Client: The target is bacterial N-acetylglutamate synthase: MKINLNNKRFTSISNTNNAEVSSATIFRYYQKQNVVWASYNGGQIVQGHLIGKIVNDHLEFVYHHINLNNEIMTGECKSYPEITIGGKILLKEFWKWTCKDHSSGESTLLEM

The starting minibinder is: NGLRKELREYLYAVIQILVGMGRTLEQVLQIVREILQNYGEPEERFQEGKAWVRDVYNEFKAAQ

Predicted complex (target, then binder):
């Protein structure tokens, strides 16, 4: 993966209806070599964190957060970066809950 | 409209992406409103920019 995520901020601009993140959520990404982590908050998210690694052309991570209902939510995600027409990083994300109903979903994040 | 140039350029790209995903104008407006809030813009700025957002949405919708 040639795209550098360090010190980048993202918001979610599209989500399947089973997602808890939204365009009110801000993600603050960091990266050192192949290790990536972030914090996120806003909208339904009180505080969230993710940690993962670069695998070939994408990022694989686990995430967890507390929502406004005081529930601990967990999941796994594959995130595929690309450069969009505005020169910003876009993250196409395919995730699944590892709590509750274990449903799968998709999100699109765009660099702020 | 009252939106800063850099923010308009960013939102132009956002609207294009969202139209390509099949979002409705109402969905696009809500997303733009929330993005402006993330940038610290007041609600008045969103209201002043709504017509521009609609125009951009229609531009990309017509191009499909």
């Amino acid at each position: 993966m040639k795209i550098n995520l360090n010190n980048k901020r993202f918001t979610s601009i599209s989500n399947t209806n089973n997602a808890e993140v939204s365009s009110a959520t801000i993600f603050r990404y960091y990266q050192k070599q192949n290790v990536v982590w972030a914090s996120y908050n806003g909208g339904q998210i009180v505080q969230g964190h993710l940690i993962g690694k670069i695998v070939n052309d994408h990022l694989e991570f686990v995430y967890h957060h507390i929502n406004l209902n005081n529930e601990i939510m967990t999941g796994e995600c594959k995130s595929y970066p690309e450069i969009t027409i505005g020169g910003k990083i876009l993250l196409k994300e395919f995730w699944k809950w590892t709590c509750k109903d274990h449903s799968s979903g998709e999100s699109t994040l765009l660099e702020m | 409209n009252g939106l800063r140039k850099e923010l308009r350029e960013y939102l132009y790209a956002v609207i294009q992406i969202l139209v390509g995903m099949g979002r409705t104008l109402e969905q696009v407006l809500q997303i733009v409103r929330e993005i402006l809030q993330n940038y610290g813009e007041p609600e008045e700025r969103f209201q002043e920019g709504k017509a521009w957002v609609r125009d951009v949405y229609n531009e990309f919708k017509a191009a499909q």

Consultant: All the structures and binding effects here come from computation rather than measurement.

Client: The first candidate is A13L, in the binder's first helix, where alanine only grazes target I85. Is it harmful or helpful?

Consultant: Helpful, apparently, with a large predicted gain. Leucine rests against target T84, K88 and L110, probably burying surface that alanine cannot reach. This becomes the current lead.

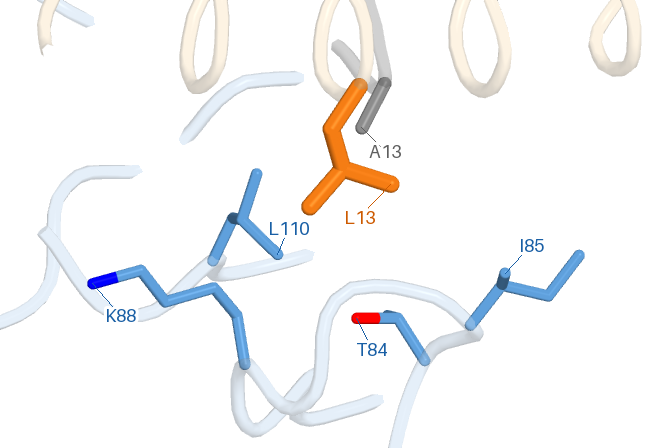
A13L, with the old side chain gray, the new one orange, and target T84, I85, K88 and L110 blue. Throughout, dashed lines are the polar contacts of just the one model drawn; the text counts only contacts that most of the models share.

Client: Binder M21, in the first helix, lies against target S14 and T108, and R23, in the following loop, hydrogen-bonds to that serine. Does the binder bind better with M21Q/R23K?

Consultant: Yes, better, as modelled. Q21 hydrogen-bonds to target S14 and T108, while K23 keeps the bond to S14. Both replacements join the current lead, though this comparison alone cannot divide the credit.

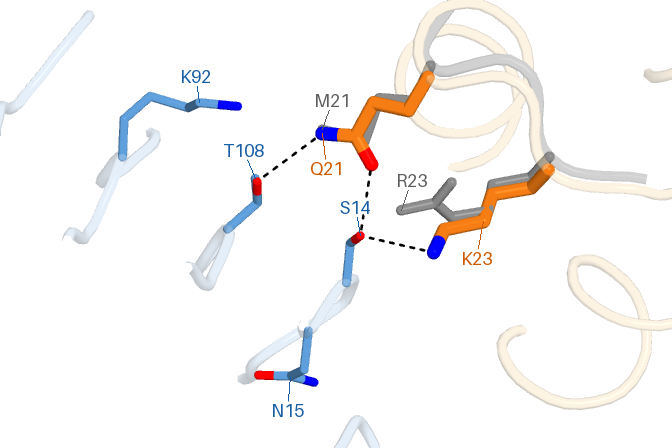
M21Q/R23K beside target S14, N15, K92 and T108.

Client: Evaluate Q21M, which takes away the glutamine bonded to target S14 and T108: better binder, worse binder, or equivalent?

Consultant: Equivalent, by prediction. Methionine settles against the same residues, so packing seems to serve as well as hydrogen bonding here. That points to R23K as the source of the previous gain, although its contacts don't show why. The current lead keeps Q21.

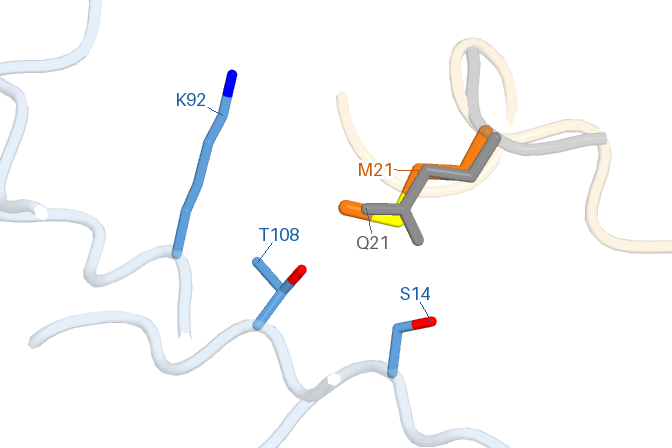
Q21M with target S14, K92 and T108.

Client: In the binder's second helix, I31 sits against target I13, and I35 brushes target T11, I13 and S23. Give me a call on I31A/I35V: keep, cut, or indifferent?

Consultant: Cut; predicted binding worsens sharply. A31 hardly reaches target I13 or S23, V35 only skims S23, and binder I17 loses target L90. Despite some new contacts elsewhere, shrinking both side chains probably leaves the interface underfilled, but neither can be blamed individually.

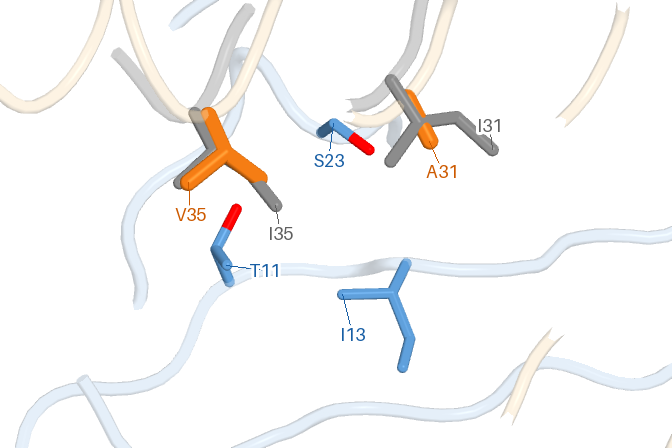
I31A/I35V near target T11, I13 and S23.

Client: Binder Y10, in the first helix, contacts target K88, L110, E111 and M112 and hydrogen-bonds to the E111 backbone. Will the target be bound less tightly after Y10L?

Consultant: Yes, much less tightly, in the prediction. Of those partners, leucine retains only L110. It has neither the broad ring nor the hydroxyl, which likely explains why being hydrophobic isn't enough.

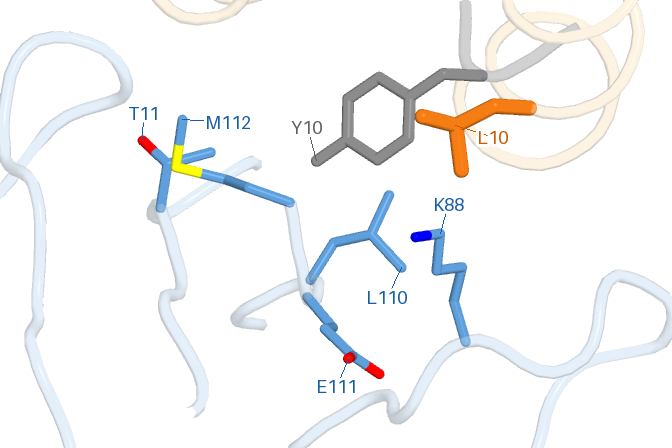
Y10L with target K88, L110, E111 and M112.

Client: Further along that helix, binder I17 nestles against target I13, L90 and L110. Should I17V be considered a gain-of-binding variant?

Consultant: No, it is predicted to lose binding heavily. Valine still meets target I13 and L90 but falls short of L110. It is only one carbon smaller, which suggests that this hydrophobic patch needs isoleucine's full reach.

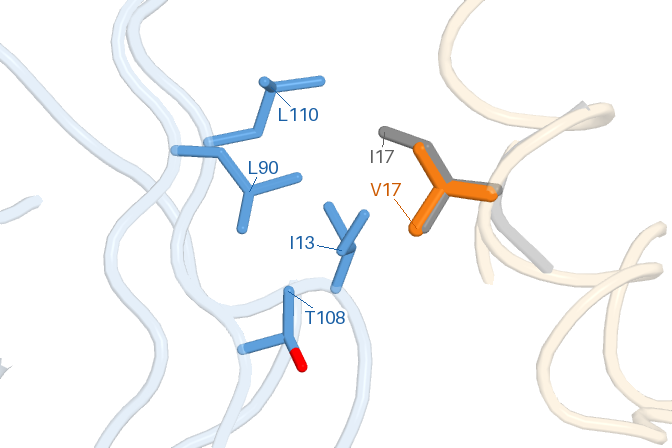
I17V among target I13, L90, T108 and L110.

Client: Binder Q21 bonds to target S14 and T108, while Y39, in the second helix, leans on target M112. Is Q21Y/Y39W harmful or helpful?

Consultant: Harmful, apparently, as computed binding weakens. Y21 lies against target K92 and T108 without glutamine's hydrogen bonds. W39 keeps target M112 and bonds to the backbone of target S23. Other contacts shift: binder Y10 and N38 gain hydrogen bonds, K23 and E34 lose theirs, and L18 leaves target I13. The larger rings may together change how the binder sits.

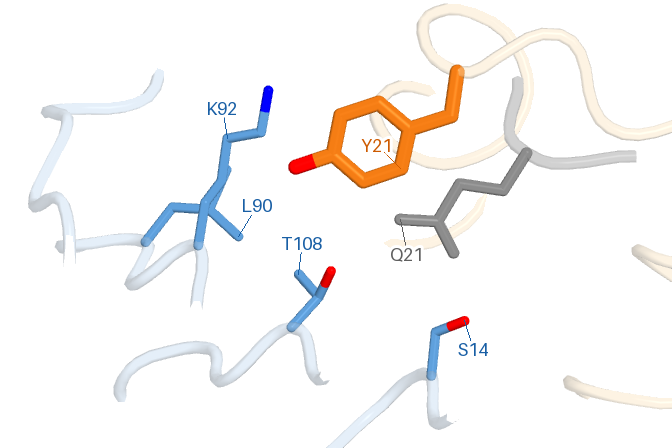
Q21Y beside target S14, L90, K92 and T108.

Client: Y10M/I31H replaces the tyrosine bonded to target E111 and the isoleucine resting on target I13. Does the binder bind better with that pair?

Consultant: No, it is expected to bind far worse. No reliable bound arrangement emerges, so contacts can't explain the result. Losing the ring while putting a polar group beside a hydrophobic residue is a plausible cause.

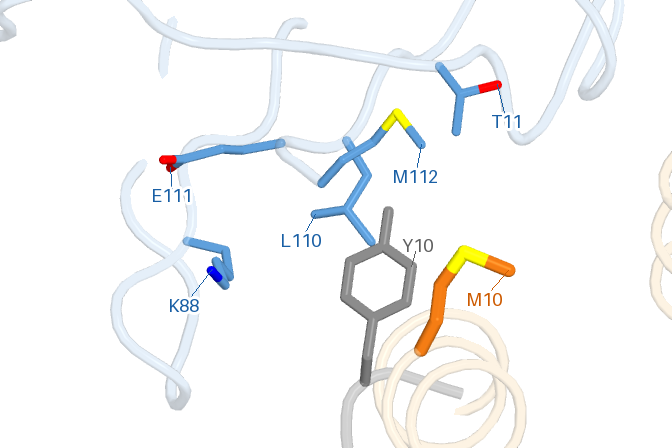
Y10M with target K88, L110, E111 and M112.

Client: Binder Q30, in the second helix, has no consistent contact with the target. How does Q30E rate: better binder, worse binder, or equivalent?

Consultant: Equivalent, as modelled. Glutamate makes no lasting contact either, so the added charge presumably sits too far from the target to matter. The current lead retains Q30.

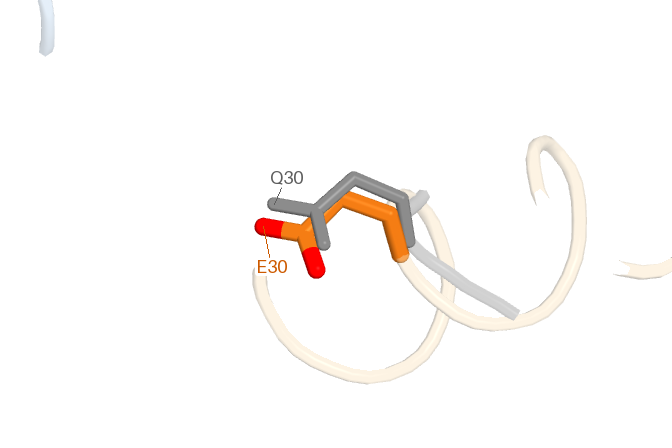
Q30E, with no target residue close enough to be drawn.

Client: Binder L18, in the first helix, touches target I13. E34, in the second, lies against target S23 and A24 and hydrogen-bonds to the serine. Your call on L18Y/E34T: keep, cut, or indifferent?

Consultant: Cut; predicted binding falls steeply. The binder can't be placed with confidence, leaving the new contacts unknown. Tyrosine might crowd target I13, or threonine might be too short to reach target S23.

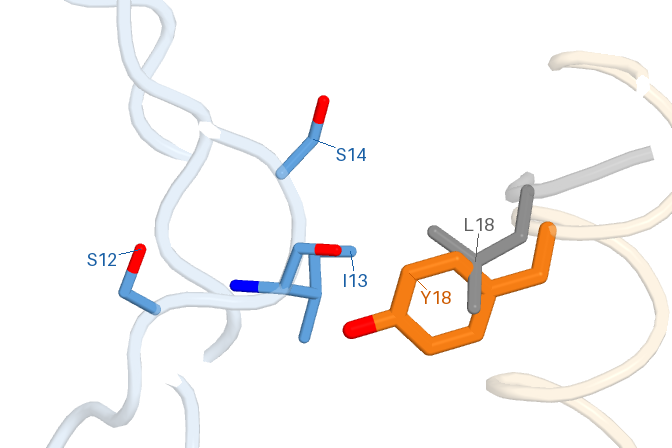
L18Y near target S12, I13 and S14.

Client: Binder Y10 bonds to the backbone of target E111. N38, in the second helix, bonds to the backbone of target S23 and touches target I26. Will the target be bound less tightly after Y10F/N38H?

Consultant: Yes, far less tightly, by prediction. F10 contacts target L110 and M112, and H38 contacts target I26 and M112, but both backbone hydrogen bonds are gone. The remaining packing apparently cannot compensate.

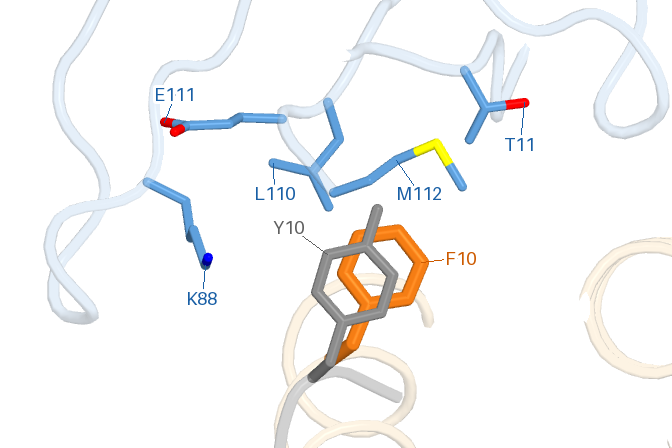
Y10F alongside target K88, L110, E111 and M112.

Client: In the first helix, binder L13 covers target T84, K88 and L110, while its neighbour V14 just brushes L110. Should L13V/V14I be considered a gain-of-binding variant?

Consultant: No, it shows a large loss of modelled binding. I14 reaches target I13 and L110, but V13 has no stable partner, and binder Y10 and I17 lose some packing. Shortening position 13 is a likely cause, given how alanine fares there, though the pair doesn't isolate it.

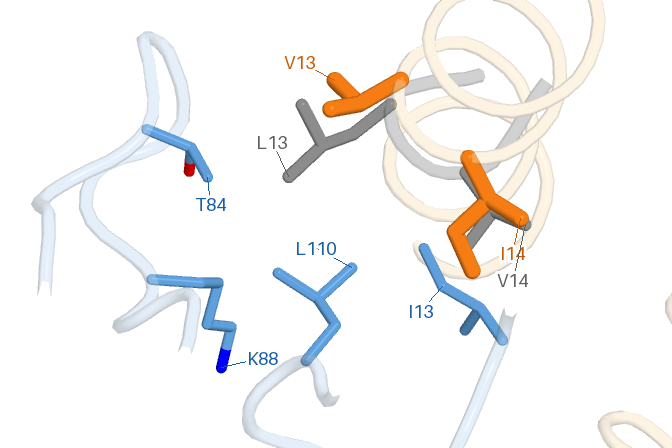
L13V/V14I with target I13, T84, K88 and L110.

Client: Y10F/I31E changes the binder's tyrosine at target E111 and its isoleucine at target I13. Is that harmful or helpful?

Consultant: Harmful, and greatly so in the prediction. F10 holds only target L110. E31 still touches target I13, but binder L18 no longer does, and binder N38 moves from target I26 to A24. A charge against a hydrophobic side chain may add to the cost of the missing hydroxyl.

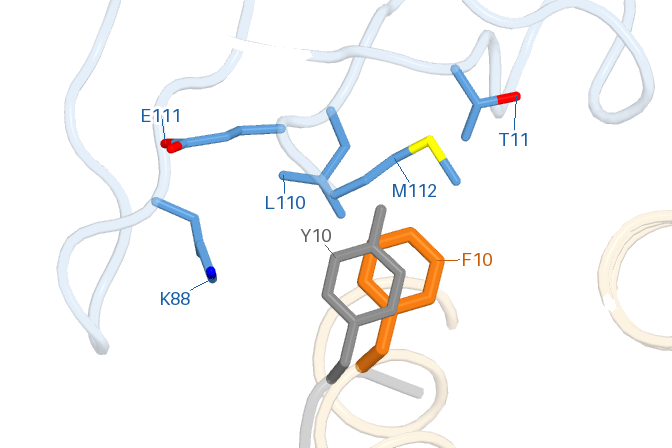
Y10F near target T11, K88, L110, E111 and M112.

Client: Does the binder bind better with Y10F alone, changing just the residue that spans target K88 and L110 through M112?

Consultant: No, worse, as computed. Phenylalanine keeps only target L110 and loses the E111 backbone bond, while hydrogen bonds around target S14 and S23 also change. The hydroxyl therefore seems to matter, perhaps by holding the ring in place. The drop is smaller than with either Y10F pair, suggesting that N38H and I31E add costs in those candidates.

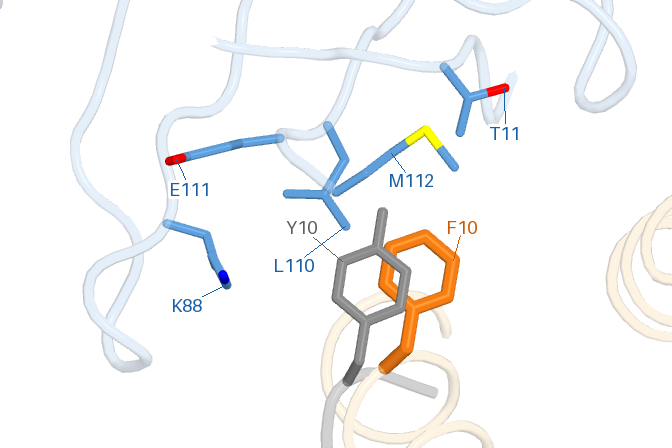
Y10F beside target K88, L110, E111 and M112.

Client: Evaluate Q21V/Y39D, replacing the glutamine bonded to target S14 and T108 and the tyrosine on target M112: better binder, worse binder, or equivalent?

Consultant: A much worse binder, by prediction. V21 scarcely meets target S14, D39 finds no steady partner, and binder K23 loses its hydrogen bond. Both new side chains may be too short, and aspartate is a poor match for methionine, but their effects can't be separated.

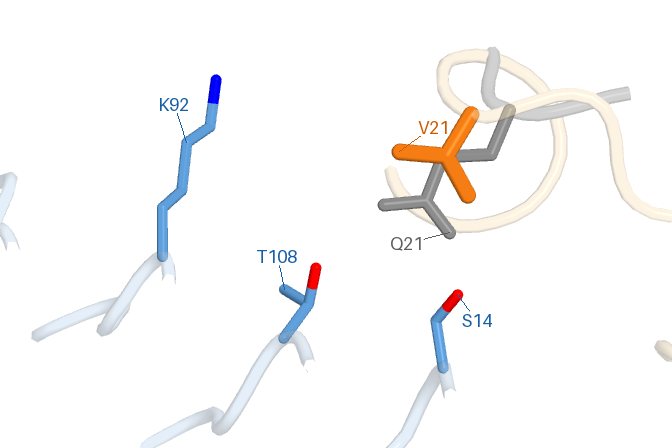
Q21V with target S14, K92 and T108.

Client: Give me a call on I31V, trimming the second-helix residue that rests on target I13: keep, cut, or indifferent?

Consultant: Keep; predicted binding improves, and this becomes the current lead. Valine rests on target I13 too, so the contacts don't explain the gain. It may fit more comfortably while preserving a hydrophobic contact that alanine, histidine and glutamate would supply less well, though those appear only in pairs.

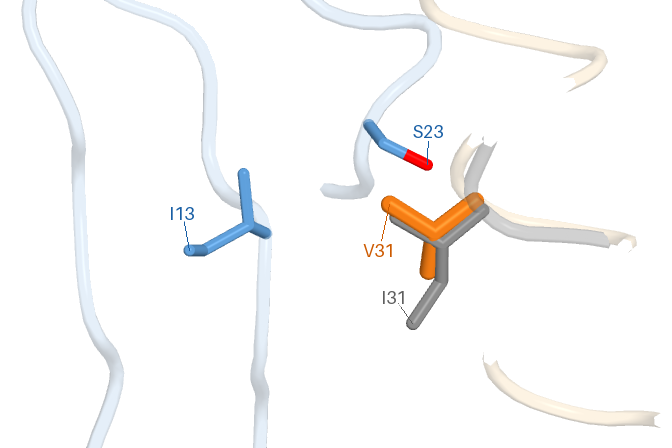
I31V beside target I13 and S23.

Client: Which design is best overall?

Consultant: The one carrying A13L/M21Q/R23K/I31V, which has a confidently modelled interface and is predicted to bind far better than the start: NGLRKELREYLYLVIQILVGQGKTLEQVLQVVREILQNYGEPEERFQEGKAWVRDVYNEFKAAQ

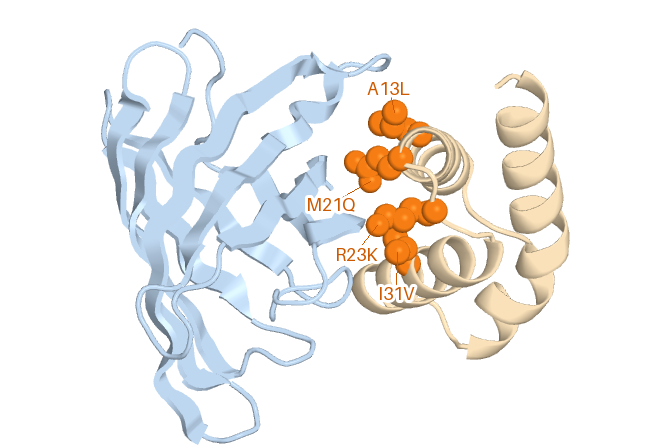
The whole final complex, with the target pale blue, the binder pale orange, and side chains that differ from the start as orange spheres.

Client: So what does this target want from a binder?

Consultant: The predictions favor closely fitted hydrophobic side chains over the target strands bearing I13, L90 and L110. On the binder, that means leucine at 13, isoleucine at 17 and valine at 31, with V14 and L18 alongside. Position 10 does best as tyrosine, which combines ring packing with a hydrogen bond to the backbone of target E111.

Around that patch, they favor lysine at binder position 23, facing target S14, and either glutamine or methionine at 21. Binder E34 and N38 bond to target S23, and binder Y39 covers target M112. These look worth retaining, although, like L18, they are only changed in pairs.

The predictions argue against shortening binder positions 13 or 17 and against removing the hydroxyl or ring at 10. Less certainly, they disfavor very small or polar side chains at 31, aspartate at 39, and bulkier rings at 18, 21 or 39.